# Mutating a minibinder against a DUF7674 domain

The target is a DUF7674 domain-containing protein from Nocardioides.

Target sequence: MSDEYQAFIDAVLEAAPEVGDALRAQGEDTAPDLEIPVLWLGLVGRAVATCLPRMSPDVASRVFGTVEHHLAHGSESMSTAVATGFLESVAGAVSADRLAPDLLAGVLGPESRAYIDAWDQFTLGRSSLEGS

Starting binder: MKKKKKKERKIRFFVGGKFYLVTFRLPAGTNFRELQSAVHAYLADISKNEPNPEKIWEKFQKFVAKQFPDVEIVIEELDDED

Computed backbone of the complex, before any changes:
């Protein structure tokens, strides 16, 4: 429900306040858009991807741990928004050469990695994250 | 002979119990995967509580026109047969 989206962004911003600046630079509010929550989570994913190269390992781990938690344990609506919104968006940043594949691969939890691998197979016919 | 030809990409969507083929005509160099993710996410949002495919596609077309102004789309309902 709406509380899940707020809890997600609160946890991300607590770990990585710079994501809030990146969202605002995209022209977005840090409050969840409950009319289009899947798209909104995609915009959060874009902001996280912009910030990820400069995140410390601890910060990245907390952000992507939050992503993994909501993907694996959220409601169906929340899990869908994380997968289809957030994760597809960060995978898109890799395809656009805005995010190094090894950097993303290094921070993904197991459910998040499995989703991106399936999305890669569906859209590209190959993994975007495998080094070899 | 000097205009760049747009690339065509086609995606099947299942909306309101029917299949649709959406043709995207993209400027050369467009990152289709990012466009695909954006439209996939938006369609999930707007189809959640709207049973009428015509209203869904009207919103979809407005979204694409606003967010990707150089992209053209054609939406076709697919027949059950052939």

Nothing here is measured in a lab: the structures are computer predictions, and so is every effect judged from them.

## The binder's first helix

Problem: With the starting binder as the reference, what does E34→Q/D45→R/F63→L do?

Solution: It is predicted to bind far worse, with no reliable placement on the target. In the reference, binder E34 forms a salt bridge with target R98, and F63, on helix 2, rests against target L39. Binder D45, on helix 1, hydrogen-bonds to the backbone of target V38 and L39. These begin a helix, where exposed NH groups suit a carboxylate, so arginine is probably a poor substitute, though any of the mutations could contribute.

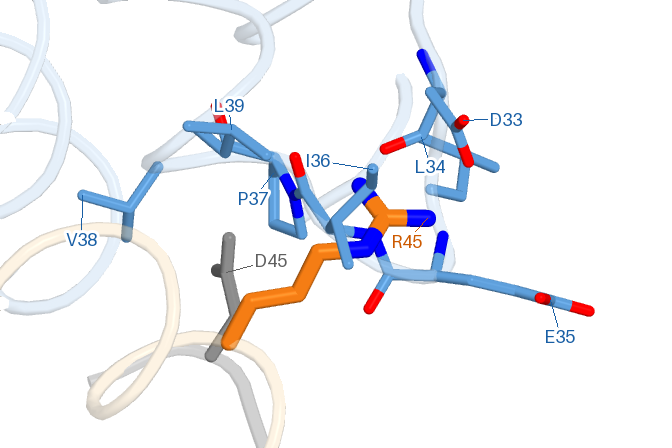
D45→R overlaid on the reference pose near target I36, V38 and L39, with the old side chain gray, the new one orange and target residues blue. Here and below, any dashes link polar atoms that lie close in one sampled model; the text counts only contacts that most of the models share.

Problem: How does the binder fare with A41→L/Y42→E/D45→N?

Solution: Predicted binding is much worse, and the model finds no convincing arrangement. Binder A41 normally fits against target V38 and L39, and Y42 against target I36. Leucine may crowd the first spot, glutamate brings charge to a hydrophobic neighbor, and asparagine keeps D45's shape without its charge.

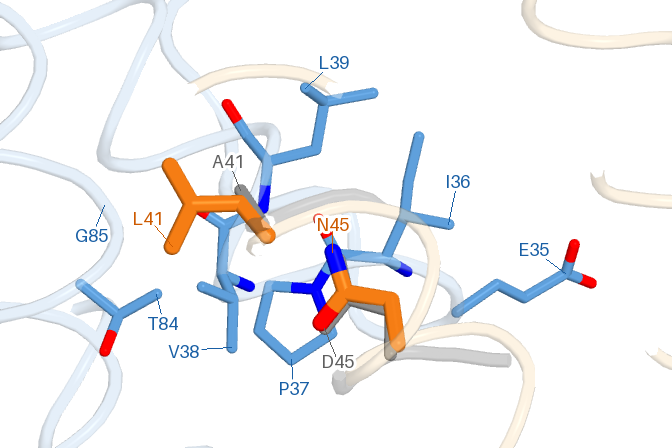
D45→N and A41→L overlaid on the reference pose near target P37, V38 and L39.

Problem: What follows from R33→E/Q36→A, near the start of helix 1?

Solution: The pair is predicted to impair binding severely, leaving the pose uncertain. Binder R33 forms a salt bridge with target D120 and hydrogen-bonds to target S95 and T123, while binder Q36 lies against target W119. Glutamate could repel D120, a plausible cause, although the alanine also offers W119 less surface.

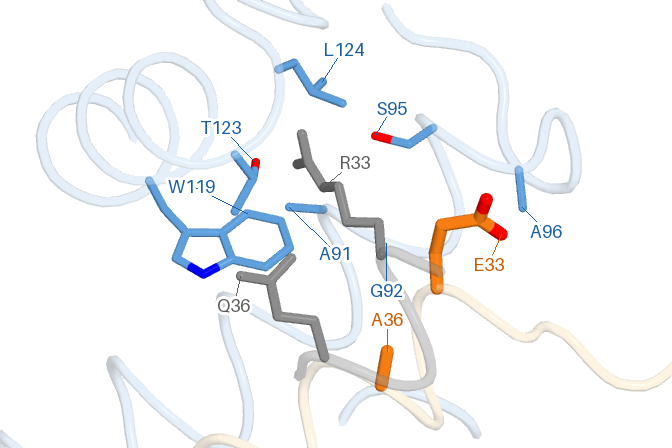
R33→E and Q36→A near target S95, W119 and T123.

Problem: What is the effect of R33→Q/D45→S/N49→V?

Solution: This mutant is predicted to bind far worse and cannot be placed with confidence. Binder N49, in a loop, has no lasting target contact to lose. Glutamine gives up the charge that pairs with target D120, and serine is a short, neutral stand-in for D45 at the target backbone. Either could matter.

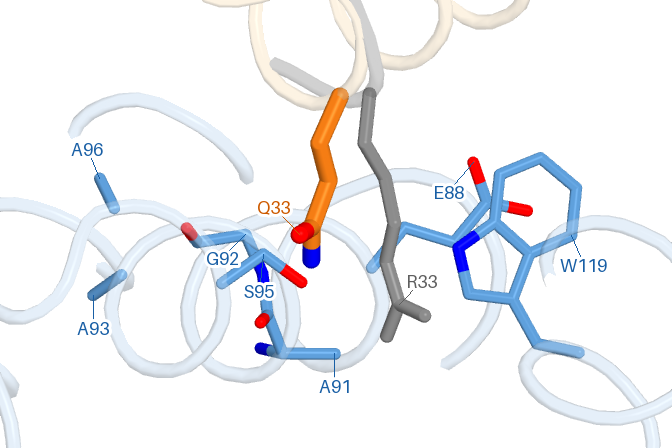
R33→Q overlaid on the reference pose near target A91, S95 and W119.

Problem: What happens with two new acids on helix 1, A41→E/A44→E?

Solution: They are predicted to impair binding greatly, and no dependable pose emerges. Binder A41 sits against target V38 and L39, and A44 grazes that V38. Long, charged side chains probably suit this close, nonpolar spot badly, and target E88 nearby may add repulsion.

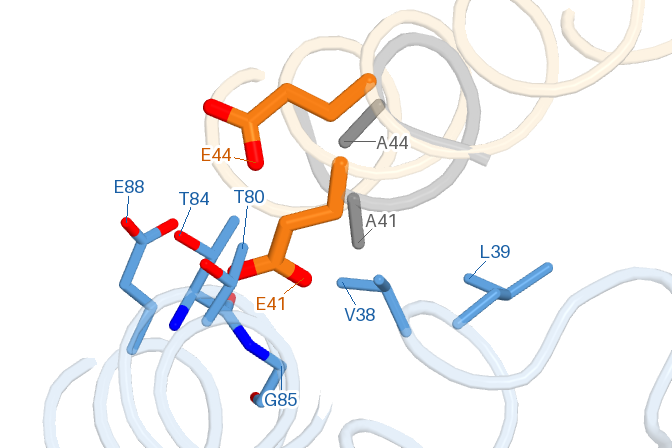
A41→E and A44→E overlaid on the reference pose near target V38, L39 and E88.

Problem: How does R33→Q/A38→Y compare with the reference?

Solution: It is predicted to bind far better and becomes the reference. Binder Q33 trades the salt bridge for a hydrogen bond to target D120, keeps those to S95 and T123, and lies against W119 and L124. Where binder A38 only brushes target L39, tyrosine packs against it and hydrogen-bonds to target S89. The ring plausibly fills unused space, but the credit cannot be divided. Since R33→Q is acceptable here, D45→S becomes the likelier culprit in R33→Q/D45→S/N49→V.

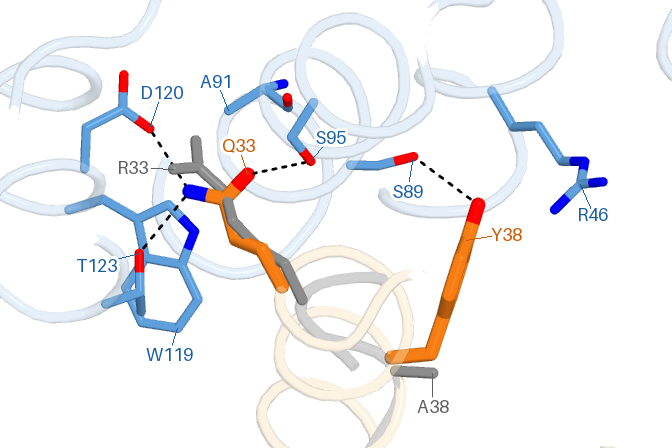
R33→Q and A38→Y near target S89, S95, D120 and T123.

Problem: What do S37→Y/D45→L do on the same helix?

Solution: The mutant is predicted to bind much worse, and the binder shifts. Binder L45 still meets target V38 and L39, but its side chain cannot hydrogen-bond to their backbone. Binder S37 rests on target E88, whereas the bulky tyrosine ends up skimming target S95 and T123. Binder N31 also loses its packing on target S95 and A96.

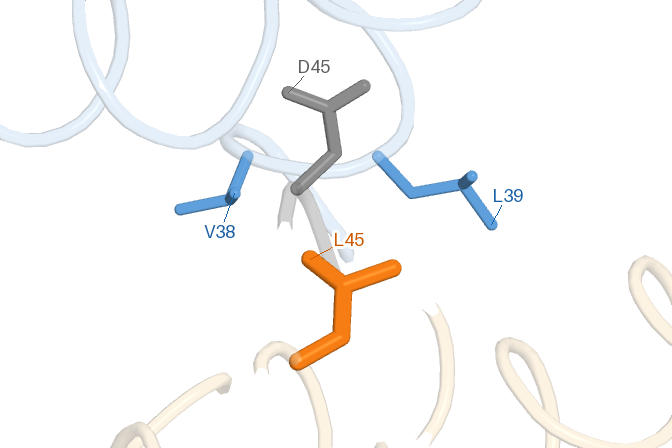
D45→L beside target V38 and L39, with the old binder overlaid on the new pose.

## The strand, loop and second helix around helix 1

Problem: What comes of I11→L/Q36→A/F60→L?

Solution: These mutations are predicted to improve binding, and all three carry forward. Binder L11, on strand 1, reaches target F122 and T123, where isoleucine has no steady contact. Binder A36 stays against target W119 but lets go of T123, which binder F32 now meets. Position 60, on helix 2, stays off the target. The added nonpolar packing may outweigh the loss of hydrogen bonds from binder Q33 to target S95 and binder Y38 to target S89.

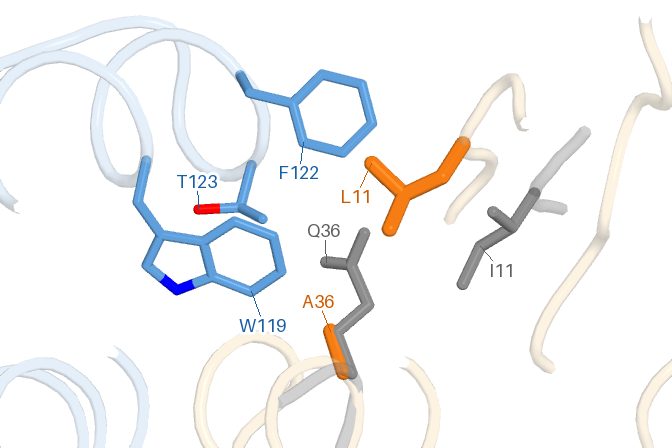
Q36→A and I11→L near target W119, F122 and T123.

Problem: How does the binder respond to Q33→N/A41→V?

Solution: It is predicted to bind far worse, with no trustworthy pose. Asparagine is one carbon shorter than binder Q33 and may not reach target D120 and T123. Branched valine may crowd target V38 and L39, where binder A41 fits. Either chemically modest change could be responsible.

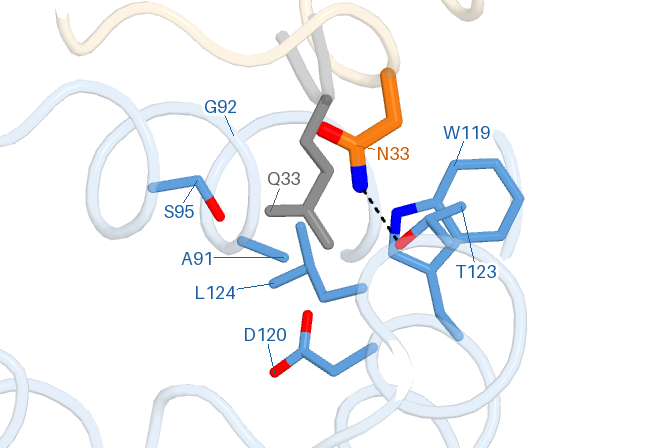
Q33→N near target S95, D120 and T123.

Problem: What is the result of N31→D/F63→W?

Solution: This mutant is predicted to bind better and takes over as the reference. In the loop before helix 1, binder D31 keeps a hydrogen bond to target S95 and packing on S95 and A96, but loses the bond to S95's backbone. Binder W63 lies on target L39, as phenylalanine does. Binder Y38 leaves target L43 and again bonds to target S89. A larger ring, or an acid near target R98, might help, but the contacts do not settle why.

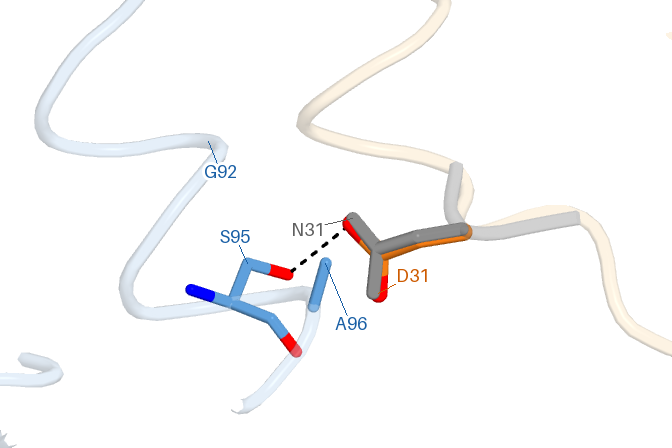
N31→D near target G92, S95 and A96.

Problem: Where does E8→K/Y42→A/Q61→K leave binding?

Solution: Predicted binding is about the same, so the reference stays. Binder positions 8 and 61 have no stable target contact. Alanine at 42 gives up target I36 and only grazes target L39, but binder W63 picks up I36, and binder S37 gains hydrogen bonds to target W119 and the backbone of E88. These may compensate for the missing ring.

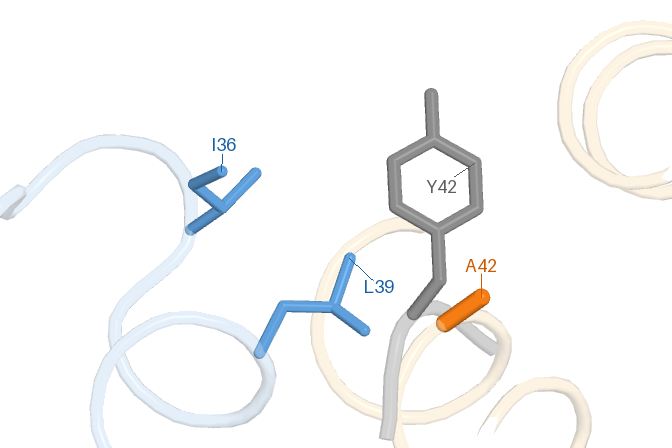
Y42→A near target I36 and L39.

Problem: What about two large aromatics, D31→Y/Y42→W?

Solution: Together they are predicted to impair binding sharply. Binder Y31 loses the hydrogen bond to target S95 and hardly reaches target A96, while binder W42 loses target I36. Because alanine at 42 is tolerated in the previous mutant, position 31 is the stronger suspect, though tryptophan's bulk could also interfere.

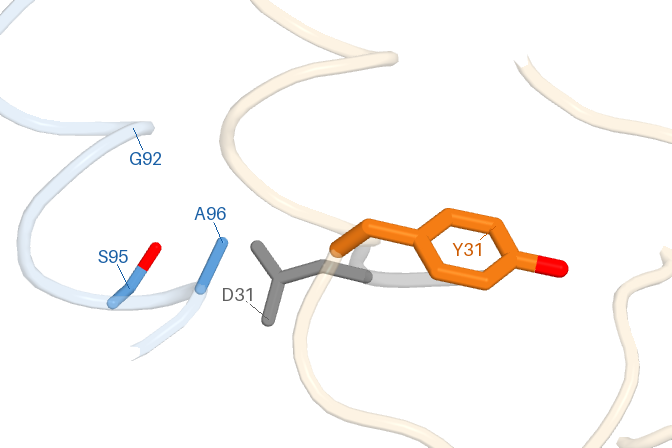
D31→Y near target G92, S95 and A96.

Problem: How does L11→Y/D31→N perform?

Solution: It is predicted to bind far worse. Binder Y11 still lies against target F122 and T123, and binder N31 still hydrogen-bonds to target S95, though it no longer packs there. Such small contact differences do not explain so large a drop. The lost charge or the larger ring may be involved.

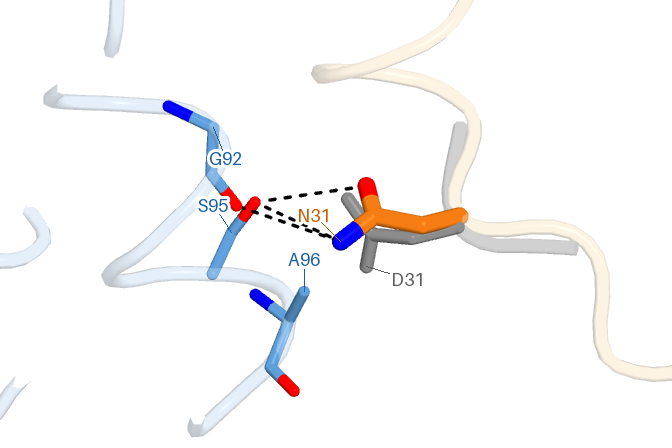
D31→N near target G92, S95 and A96.

## The middle of helix 1 and the binder's outer positions

Problem: What does K3→R/S37→G do?

Solution: It leaves predicted binding essentially unchanged and is not kept. Binder position 3, in the opening loop, is away from the target. Glycine at 37 replaces serine's packing on target E88 with light touches on target T84, E88 and W119, suggesting that the serine side chain adds little.

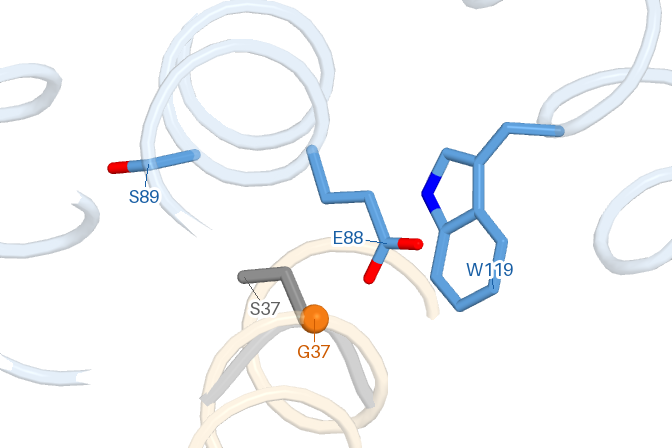
S37→G near target E88, S89 and W119.

Problem: What is the effect of K2→P/R12→K?

Solution: The mutant is predicted to bind about as well as the reference, which stands. Binder position 2 makes no persistent target contact. On strand 1, lysine at 12 skims target F122 just as arginine does, with the same charge.

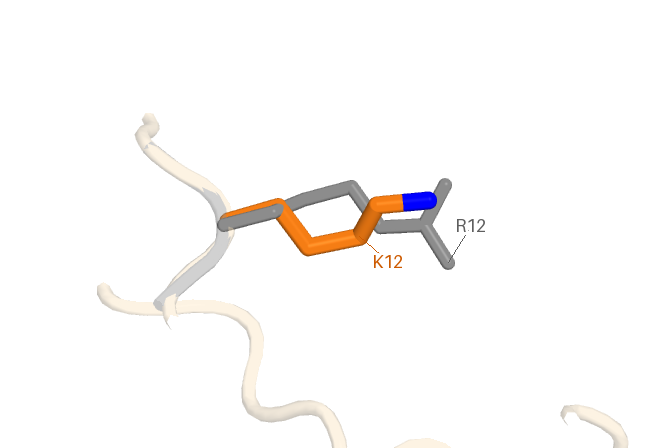
R12→K, with no target residue close enough to be drawn.

Problem: How do R12→K/S37→G/I75→V behave in combination?

Solution: No real change in binding is predicted, and none is carried forward. Binder K12 again brushes target F122, and binder G37 sits loosely by target T84, E88 and W119. Position 75, on strand 3, is off the interface with either side chain.

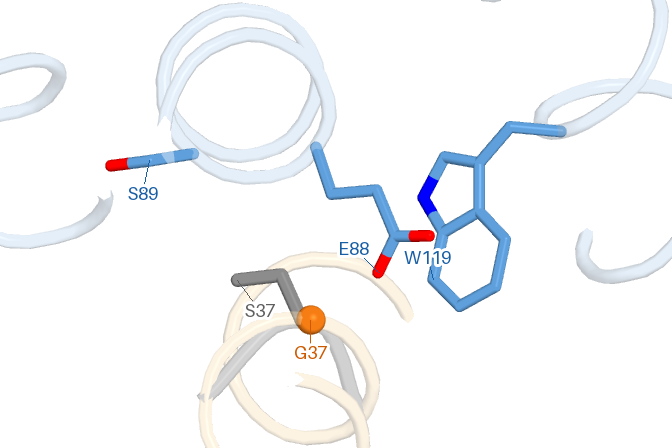
S37→G beside target E88, S89 and W119.

Problem: What happens with the hydrophobic pair Q33→F/A44→L?

Solution: It is predicted to impair binding heavily. Binder F33 packs against target G92, S95 and L124 but cannot make glutamine's hydrogen bonds to D120 and T123. Binder L44 meets target T84 instead of V38. Binder D31 gains a salt bridge to target R98 but loses target S95, and binder L11 leaves target F122. The extra bulk seems to disturb the fit.

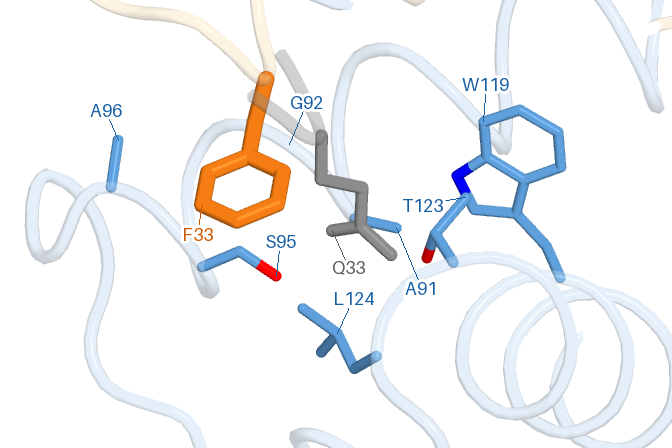
Q33→F near target G92, S95, T123 and L124.

Problem: How does R12→K/A28→E/S37→G compare?

Solution: Predicted binding holds roughly level, and the reference is retained. Binder E28, in a loop, finds no regular target partner. Binder K12 and G37 repeat their faint contacts, and binder D45 adds packing on target P37 without evident benefit.

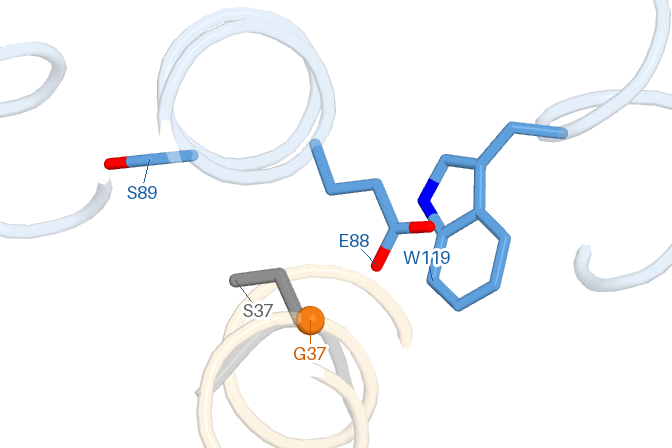
S37→G with target E88, S89 and W119.

Problem: What results from Y38→D/D45→Q?

Solution: The binder is predicted to bind much worse. Binder D38 scarcely reaches target L39 and loses tyrosine's hydrogen bond to target S89. Binder Q45 keeps only target I36, losing the backbone bonds to V38 and L39. Both mutations loosen the hold around target L39, so both may contribute.

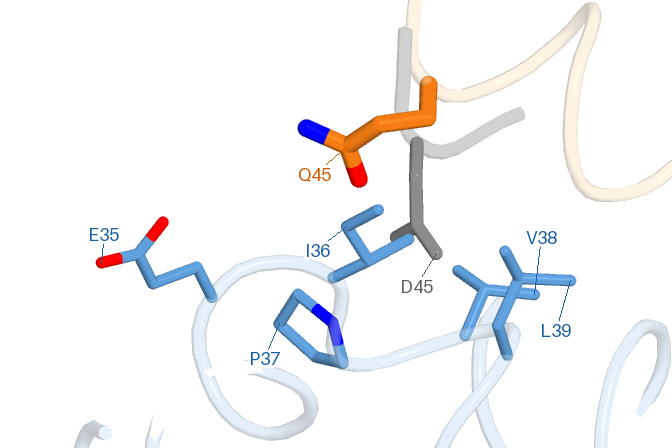
D45→Q near target I36, V38 and L39.

## What this target wants

The best design is the reference set by N31→D/F63→W. It carries I11→L/N31→D/R33→Q/Q36→A/A38→Y/F60→L/F63→W, has a confidently modelled interface, and is predicted to bind far better than the start.

Final binder: MKKKKKKERKLRFFVGGKFYLVTFRLPAGTDFQELASYVHAYLADISKNEPNPEKIWEKLQKWVAKQFPDVEIVIEELDDED

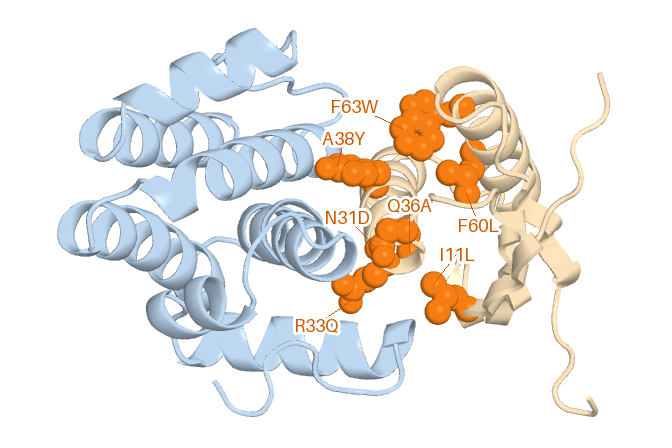
The final complex, with the target pale blue, the binder pale orange and side chains that differ from the start as orange spheres.

The predictions favor a helix with a polar anchor near each end. Binder D45 bonds to the backbone of target V38 and L39, and every mutant replacing it is predicted to bind far worse, although each carries other mutations too. Binder Q33 reaches target D120 and T123. Arginine also reaches them, while mutants with an acidic, shorter or aromatic residue there fare badly.

Between the anchors, the predictions favor small side chains: alanine at binder positions 36, 41 and 44, and serine or glycine at 37. Binder H40 bonds to target E88 throughout the starting and final models but is never mutated. Larger groups suit the flanks, with binder Y38 and W63 on target L39 and binder L11 on target F122 and T123. Binder D31 beside target S95 and binder E34 paired with target R98 complete the edge, while the ring at binder position 42 appears dispensable.

The predictions argue against bulk at binder positions 31, 37, 41 and 44, acids facing target V38, L39 or D120 through positions 33, 38, 41 or 44, and any replacement of D45. Most of these preferences are inferred from combined mutations, so they support the overall pattern more firmly than any single choice.